Target, the tRNA threonylcarbamoyladenosine biosynthesis protein TsaE from Alphaproteobacteria: MTQAPASLTLSLPDAEATTALGEALSERLTPGDVLLLDGPIGSGKTHLARAMIHAALAREGRFEDVPSPTFTLVQVYDTAEFEIWHADLYRLGHPQEVIELGLDDAMQNAVCLIEWPDRLGDLTPQGALHFTWQAEGEGRALTLTGPAKRLAELADHPQIRTLLKP

Starting design, a 76-residue minibinder: SRREFEEGVAEAERSLQRTERELARDPRSFAARFAFIRVYLFAHRLFKQGPGPPRAERVFREANDVYRDLRRRFPQ

Predicted starting complex, target first:
């Protein structure tokens, strides 16, 4: 029996807030986390993903360029604790290509940051965290939906708590 | 098994050579990029599974060099 997913809404007034969110989320990543980054071009989804990856690498003393995966489709970053898969599915024509890339397996065993996630179709994991951007003044509101326990764990992070909308 | 691993490495090497040629011919081709990234990801998996024999490491390193060159030429 599936429970309705829980929801959190965050205020991101500027790019610095997006960076801070990415750094905070990065501290709470665990294998099997799938973050579905569902926003239009220019929403901040790639910025958030890059901030998360930069922060994860920085904790190991690594400072790498983290380019958008639009051209390469998938980029994999090995950390001591887990792999991070950063994928841009915009150009995929069929969900079978997700399987051919091994992304279905990665979603079980790695941390996956997935841009343009509607291309997953029926392969979308039920426990994924869904990130949806909306305009809010000159900034963004970001709604997270997903399993209540997982969202509670994220909301307990002090930096994420400061971004919560009342 | 060890034999299956070595066969996988040989296949990755052949596929890498083929996909490199295809990318050289038309690096913006989606089909060429998709074929290459599949080889890269397969080589990455083999590299992580094995004890790291020199041939497997070289195949992954070569795939990674092609990957980085692609990123450099197409930073978008």
């Amino acid at each position: 029996m599936t429970q309705a997913p829980a929801s959190l809404t965050l205020s991101l007034p500027d790019a610095e807030a997006t960076t801070a969110l990415g750094e905070a989320l990065s501290e709470r990543l665990t294998p099997g986390d799938v973050l579905l980054l569902d926003g239009p071009i220019g929403s901040g989804k790639t910025h958030l993903a890059r901030a998360m990856i930069h922060a994860a690498l920085a904790r190991e003393g690594r400072f790498e360029d983290v380019p958008s995966p639009t051209f390469t489709l998938v980029q994999v970053y090995d950390t001591a604790e887990f792999e991070i898969w950063h994928a841009d599915l915009y150009r995929l024509g069929h969900p079978q290509e997700v399987i051919e890339l091994g992304l279905d397996d990665a979603m079980q065993n790695a941390v996956c940051l997935i841009e343009w996630p509607d291309r997953l179709g029926d392969l979308t994991p039920q426990g994924a965290l869904h990130f949806t951007w909306q305009a809010e003044g000159e900034g963004r509101a970001l709604t997270l939906t997903g399993p209540a326990k997982r969202l509670a764990e994220l909301a307990d992070h002090p930096q994420i708590r400061t971004l919560l909308k009342p | 098994s060890r034999r299956e691993f070595e066969e996988g490495v040989a296949e990755a090497e052949r596929s890498l050579q083929r996909t490199e040629r295809e990318l050289a011919r038309d690096p913006r081709s989606f089909a060429a990029r998709f074929a290459f990234i599949r080889v890269y990801l397969f080589a990455h998996r083999l590299f992580k599974q094995g004890p790291g024999p020199p041939r497997a490491e070289r195949v992954f390193r070569e795939a990674n060099d092609v990957y980085r060159d692609l990123r450099r030429r197409f930073p978008q």

The site on the target combines strand residues (V74 to D78, E83, W85), neighboring loops (including P67 and F71 to L73) and helical residues (E97, E100, L101), so hydrophobic and acidic side chains lie close together. The binder faces it mainly with helices 2 and 3.

All structures and binding outcomes here are computed, and none has been tested experimentally. Each design adds mutations to the best binder so far, called the reference.

## Design 1

Should the I37V, R38H, K48Q variant be considered a downgrade from the starting design?

Result: Yes, a large predicted downgrade. In the reference, these helix 2 positions have different roles: I37 grazes a hydrophobic patch, R38 rests against target E100, and K48 forms salt bridges with target D78 and E83. The variant cannot be placed reliably on the target. Losing positive charge beside an acidic surface is a plausible cause, but no single mutation can be blamed.

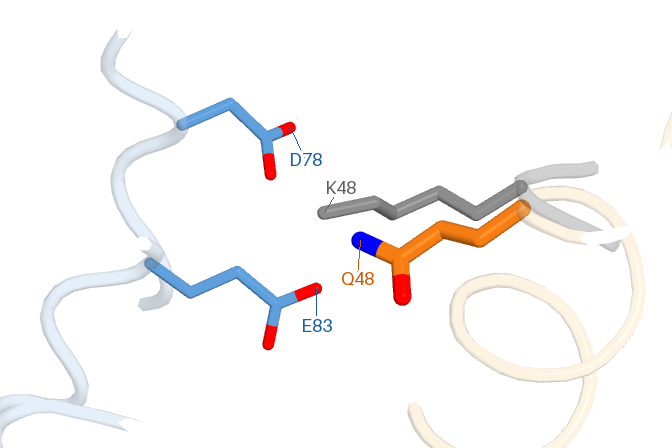
K48Q laid onto the reference's pose near target D78 and E83, with the old side chain gray, the new one orange and target residues blue. Each close-up shows one of several predicted models, with close polar atoms joined by dashes; the text follows the consensus of the predictions, so the two can differ.

## Design 2

After Y67N, how well does this binder bind?

Result: Better than before, by prediction. On helix 3, Y67 lies against target T72 and Q75, whereas N67 hydrogen-bonds to that glutamine. Binder F34 also gains contact with target L92, and binder I37 with target L73 and V74. The smaller polar side chain may let the helices settle closer. This design becomes the reference.

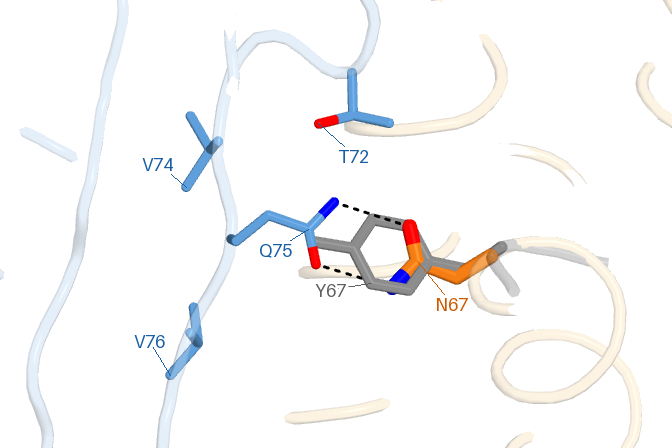
Y67N beside target T72, V74, Q75 and V76.

## Design 3

Taken together, do R33Q, F34L and H44S help, hurt or make no difference?

Result: They hurt predicted binding badly. On the reference's helix 2, R33 lies against target F71 and hydrogen-bonds to its backbone, F34 spans target L73, L92, E97, E100 and L101, and H44 hydrogen-bonds to target D78. Shorter side chains may fail to reach these partners, but the variant has no dependable pose, and the effects cannot be separated.

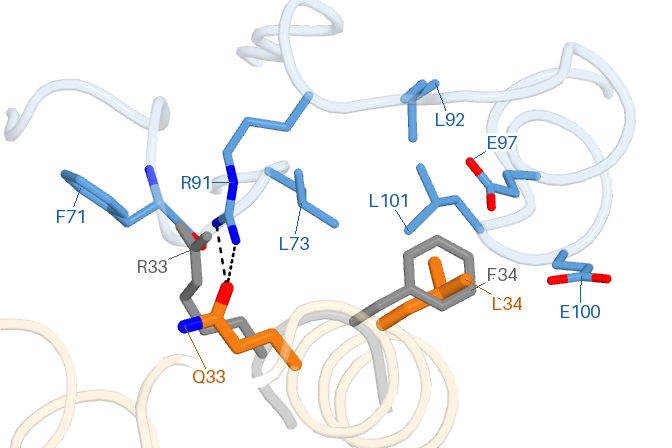
F34L and R33Q among target F71, L73, R91, L92, E97, E100 and L101.

## Design 4

Is binding to the target diminished in the R71A variant?

Result: No, it is predicted to be greatly enhanced. R71, on helix 3, hydrogen-bonds to target Q75 and the backbone of target D65, and touches target P67. Alanine keeps only the proline contact. However, binder Y40 now meets target V76 and bonds to its backbone, while binder F30 reaches target E97. A few contacts lapse elsewhere, but removing the long arginine seems to allow a better overall fit. The reference now carries Y67N and R71A.

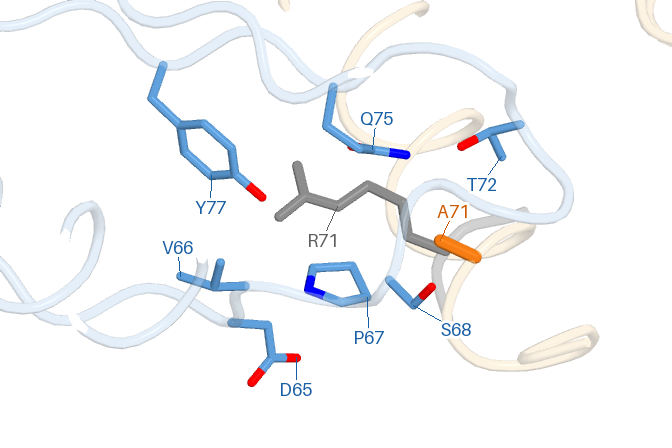
R71A near target D65, P67, Q75 and Y77.

## Design 5

How does the L41I variant fare against the target compared with the reference?

Result: It is predicted to fare about equally. L41, on helix 2, sits against target V74, W85 and L101. Isoleucine keeps the last two, and binder I37 gains contact with target L101. This hydrophobic patch appears to accept either shape. The reference is unchanged.

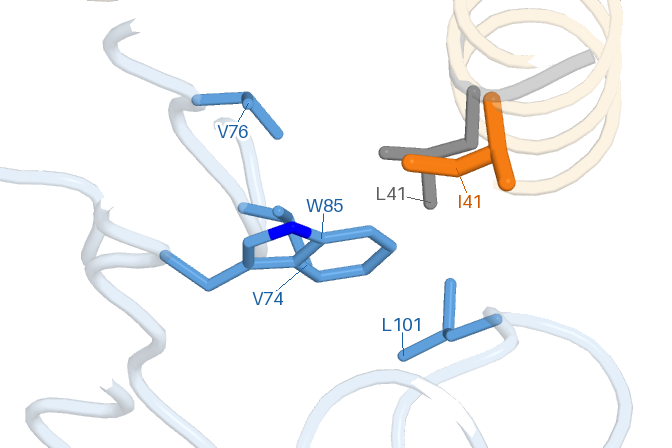
L41I facing target V74, V76, W85 and L101.

## Design 6

Is the L41V, F47H, N67Y variant a downgrade from the reference?

Result: Yes, a steep one in the prediction. V41 retains only target W85, and position 47 loses its faint contact with target D78. Y67 makes several contacts with target T72, V74 and Q75, but lacks the asparagine's hydrogen bond to the backbone of target V74. Design 2 makes the tyrosine a suspect, although this combination does not isolate it.

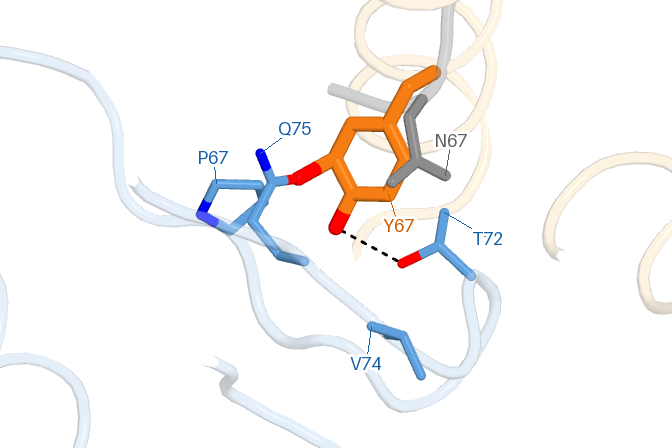
N67Y beside target P67, T72, V74 and Q75.

## Design 7

With L41V alone, how well does the binder bind?

Result: Its expected binding is about the same as before. Valine gives up target V74 but still reaches target W85 and L101, so a smaller hydrophobic side chain seems sufficient. L41V by itself therefore does not account for design 6. The reference keeps leucine.

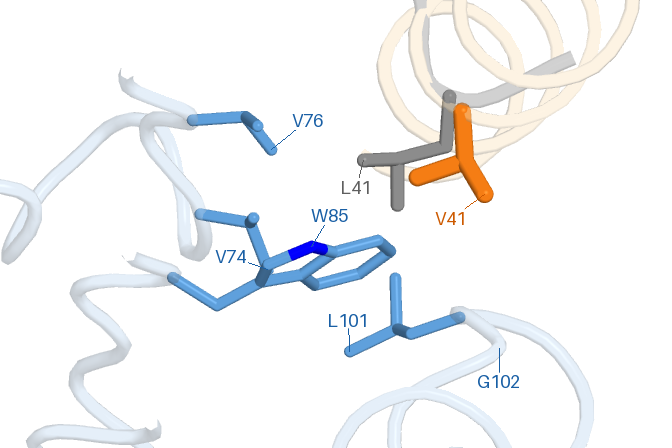
L41V facing target V74, V76, W85, L101 and G102.

## Design 8

How would you rate D65E on the binder: helpful, harmful or neutral?

Result: Neutral, as modeled. Neither aspartate nor glutamate at this helix 3 position makes lasting contact with the target, and the charge stays the same. The mutation is not carried forward.

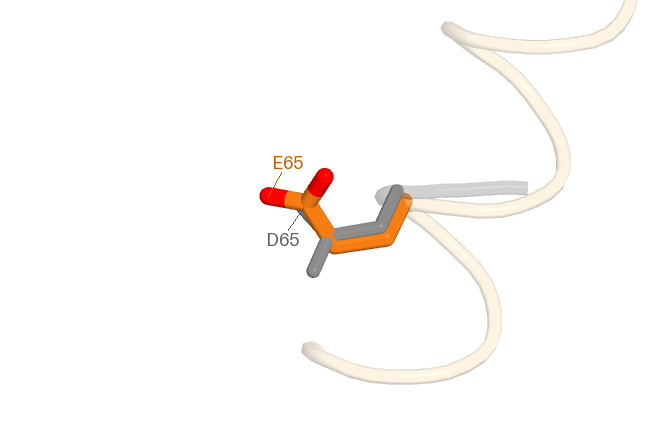
D65E on the binder, with no target residue close enough to be drawn.

## Design 9

Does Y40E diminish binding to the target?

Result: Yes, computed binding is diminished. Y40, on helix 2, rests on target V76 and hydrogen-bonds to its backbone, while glutamate finds no stable partner. Binder N64 picks up a bond to that backbone, but binder K48 loses its salt bridge with target D78. Glutamate probably suffers both from lacking the ring and from bringing negative charge toward an acidic site.

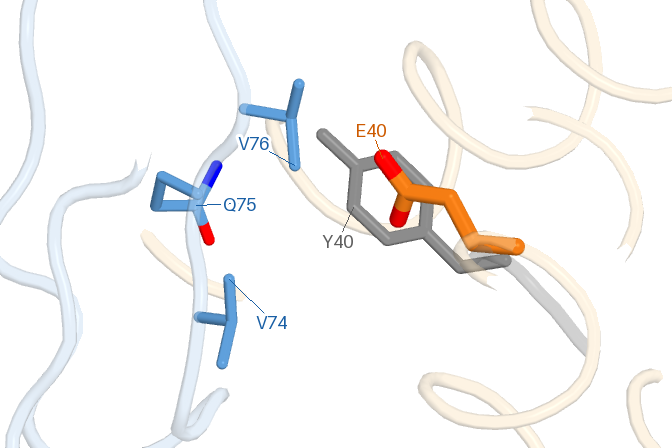
Y40E next to target V74, Q75 and V76.

## Design 10

How does K48Y fare compared with the reference?

Result: Far worse, according to the prediction. Tyrosine still touches target D78, but a hydrogen bond replaces the lysine's salt bridge, and binder L41 loses contact with target V74. This suggests that the acidic edge of the site needs a positive charge, for which a neutral donor is a poor substitute.

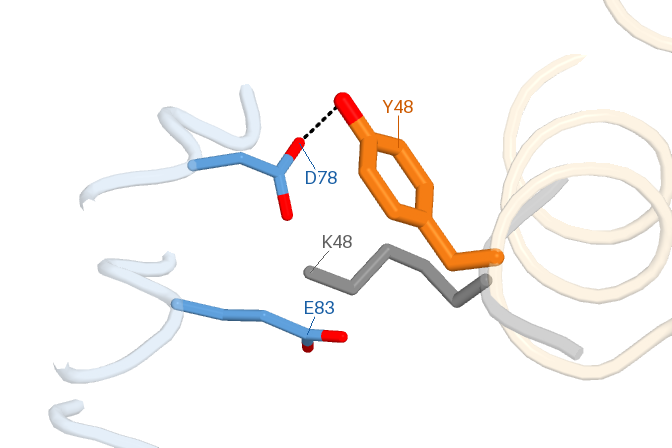
K48Y near target D78 and E83.

## Design 11

Should I37A, L41V and D65E together count as a downgrade?

Result: No, the prediction is essentially a lateral move. Position 37 trades contact with target V74 for target L73, V41 holds target W85 and L101, and binder E65 stays off the interface. Binder R33, F34 and R38 gain contacts with target T70, L92 and E100, respectively. Losses at binder F30, N67 and R68 may offset these. The reference stands.

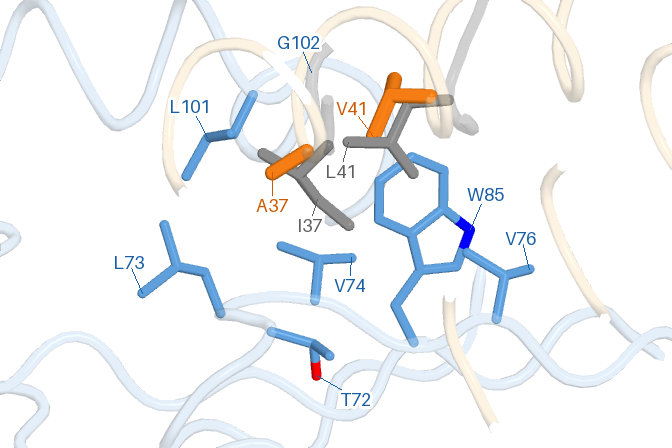
L41V and I37A near target L73, V74, W85 and L101.

## Design 12

After I37A, L41V and P53D, how well does this binder bind?

Result: It is predicted to bind better than before. A37 and V41 make the same contacts as in design 11, with the same gains at binder R33, F34 and R38. This time the salt bridge between binder R68 and target E64 is not lost. Position 53 lies in a loop and has no persistent target contact as either proline or aspartate. The comparison hints at a role for P53D, but it is never tried alone, and the contacts do not clearly explain the gain. All three mutations enter the reference.

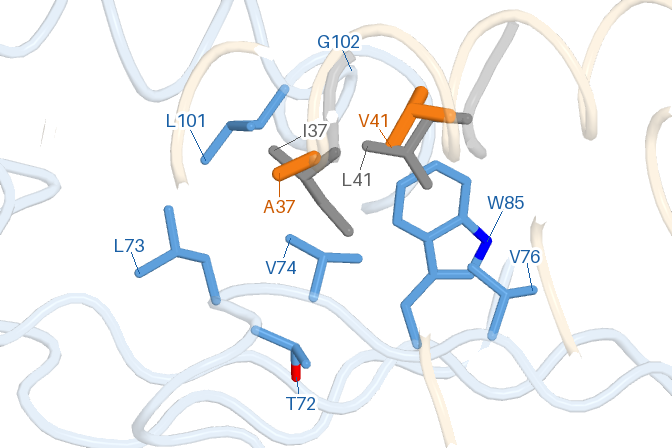
L41V and I37A with target L73, V74, W85 and L101 around them.

## Design 13

On this new reference, does Y40E help, hurt or do neither?

Result: It hurts, with a large predicted loss. Y40 now lies along target V74, Q75 and V76 and keeps its backbone hydrogen bond, whereas glutamate only brushes target V76. Binder R38 also loses its salt bridge with target E100. The penalty exceeds that in design 9, perhaps because the ring covers more of the strand here.

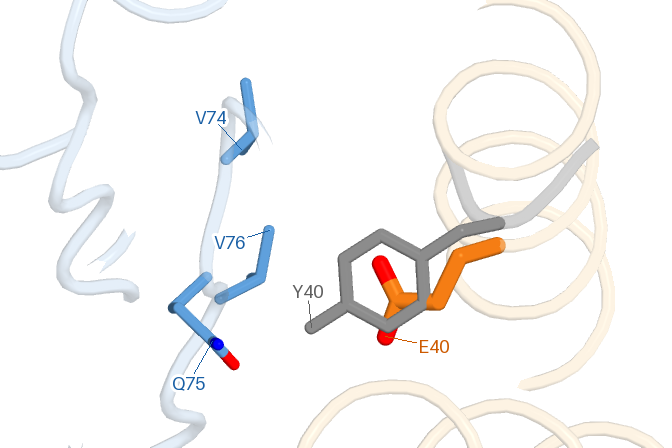
Y40E alongside target V74, Q75 and V76.

## Design 14

Is binding diminished in the A37R, R38E, L70M variant?

Result: Yes, it is modeled as weaker. R37 forms salt bridges with target E97 and E100, but E38 loses the hold that R38 has on target E100. M70, like leucine, touches target F71. Meanwhile, binder F30 parts from target L73, R91 and L92. Bulk at 37 or charge repulsion at 38 could be shifting helix 2; either way, new salt bridges do not guarantee a gain.

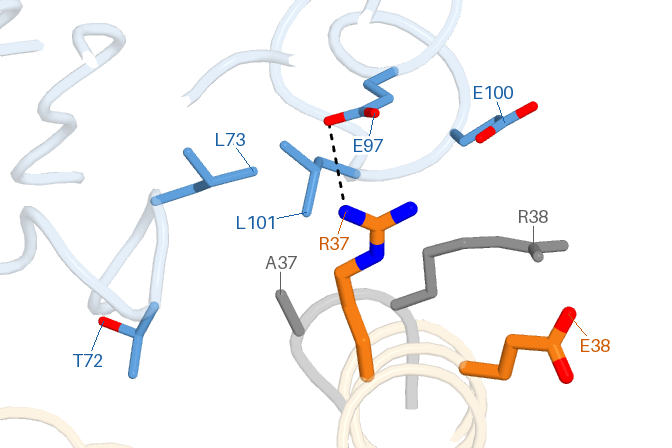
A37R and R38E near target L73, E97, E100 and L101.

## Design 15

How does the V41I, F42E, F60Y variant compare with the reference?

Result: It fares about equally in the prediction. I41 adds target V74 to the valine's contacts, while binder A37 loses target L73. Position 42 stays off the interface, and position 60 only skims the target with either ring, which may be why both changes are tolerated. None is kept.

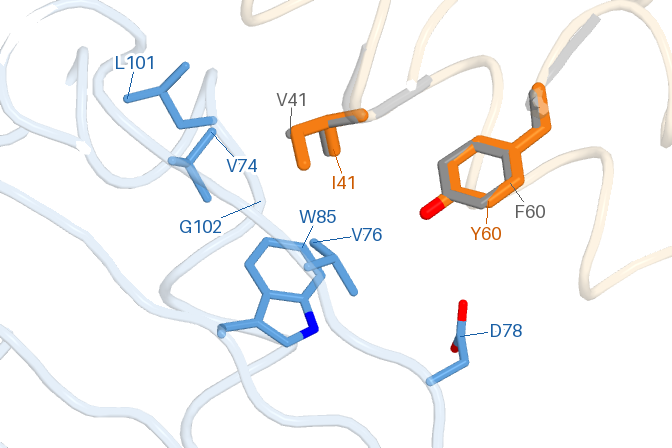
V41I and F60Y near target V74, V76, D78, W85 and L101.

## Design 16

Would you consider F47R a downgrade from the reference?

Result: No, its computed binding is essentially level. F47, on helix 2, hardly reaches target D78, while arginine forms a salt bridge with it; binder A37 again loses target L73. Since binder K48 already pairs with that aspartate, another positive charge may add little. The reference keeps F47.

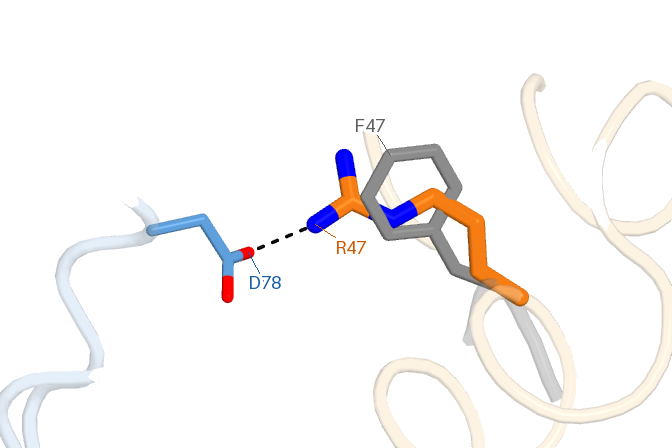
F47R beside target D78.

## Design 17

After R38Y, H44L and N67Y, how well does the binder bind?

Result: Much less well, by prediction. Y38 still touches target E100 but cannot form the salt bridge. L44 keeps target V76 but loses the hydrogen bond to target D78 and contact with target E83. Y67 bonds to target Q75 in place of the backbone of target V74. Each mutation removes a polar interaction, so all may contribute.

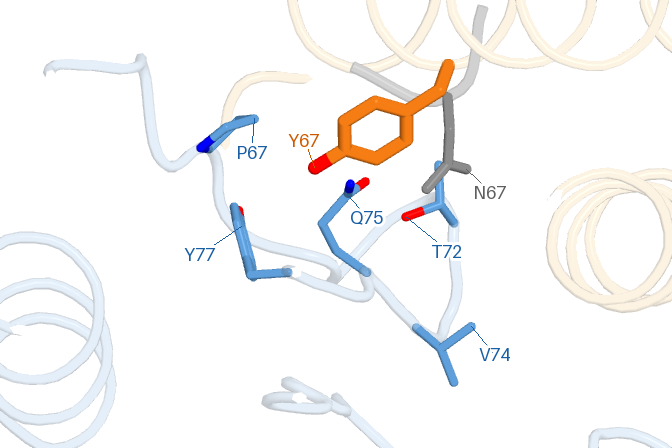
N67Y among target P67, T72, V74, Q75 and Y77.

## The best design and what the target favors

Design 12 ranks best overall, with predicted binding far better than the starting design's. It carries I37A, L41V, P53D, Y67N and R71A.

Final sequence: SRREFEEGVAEAERSLQRTERELARDPRSFAARFAFARVYVFAHRLFKQGPGDPRAERVFREANDVNRDLARRFPQ

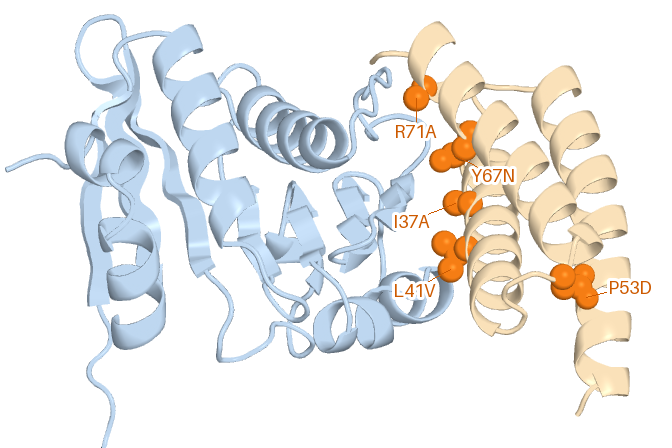
The whole final complex, with the target pale blue, the binder pale orange and side chains that differ from the start as orange spheres.

The predictions favor a helix 2 that matches both the hydrophobic and the acidic parts of the site. Single mutations support binder Y40, which covers the target strand and bonds to the backbone of target V76, and binder K48, whose charge meets target D78 and E83. At binder position 41, leucine, isoleucine and valine all suit target W85 and L101. Binder F30 and F34 cover the patch around target L73, while binder R33, R38 and H44 engage target F71, E100 and D78, respectively. These look worth keeping, although the evidence comes only from contacts and combined mutations.

On helix 3, the predictions favor compact side chains: asparagine at 67, bonding to the backbone of target V74, and alanine at 71, against target P67. Binder L70 and F74 add hydrophobic cover for target F71.

They disfavor tyrosine at 67, arginine at 71, glutamate at 40 and loss of the positive charge at 48. Extra salt bridges from positions 37 or 47 come with no predicted gain in the designs tried, so judge each new contact by what happens to the rest of the interface.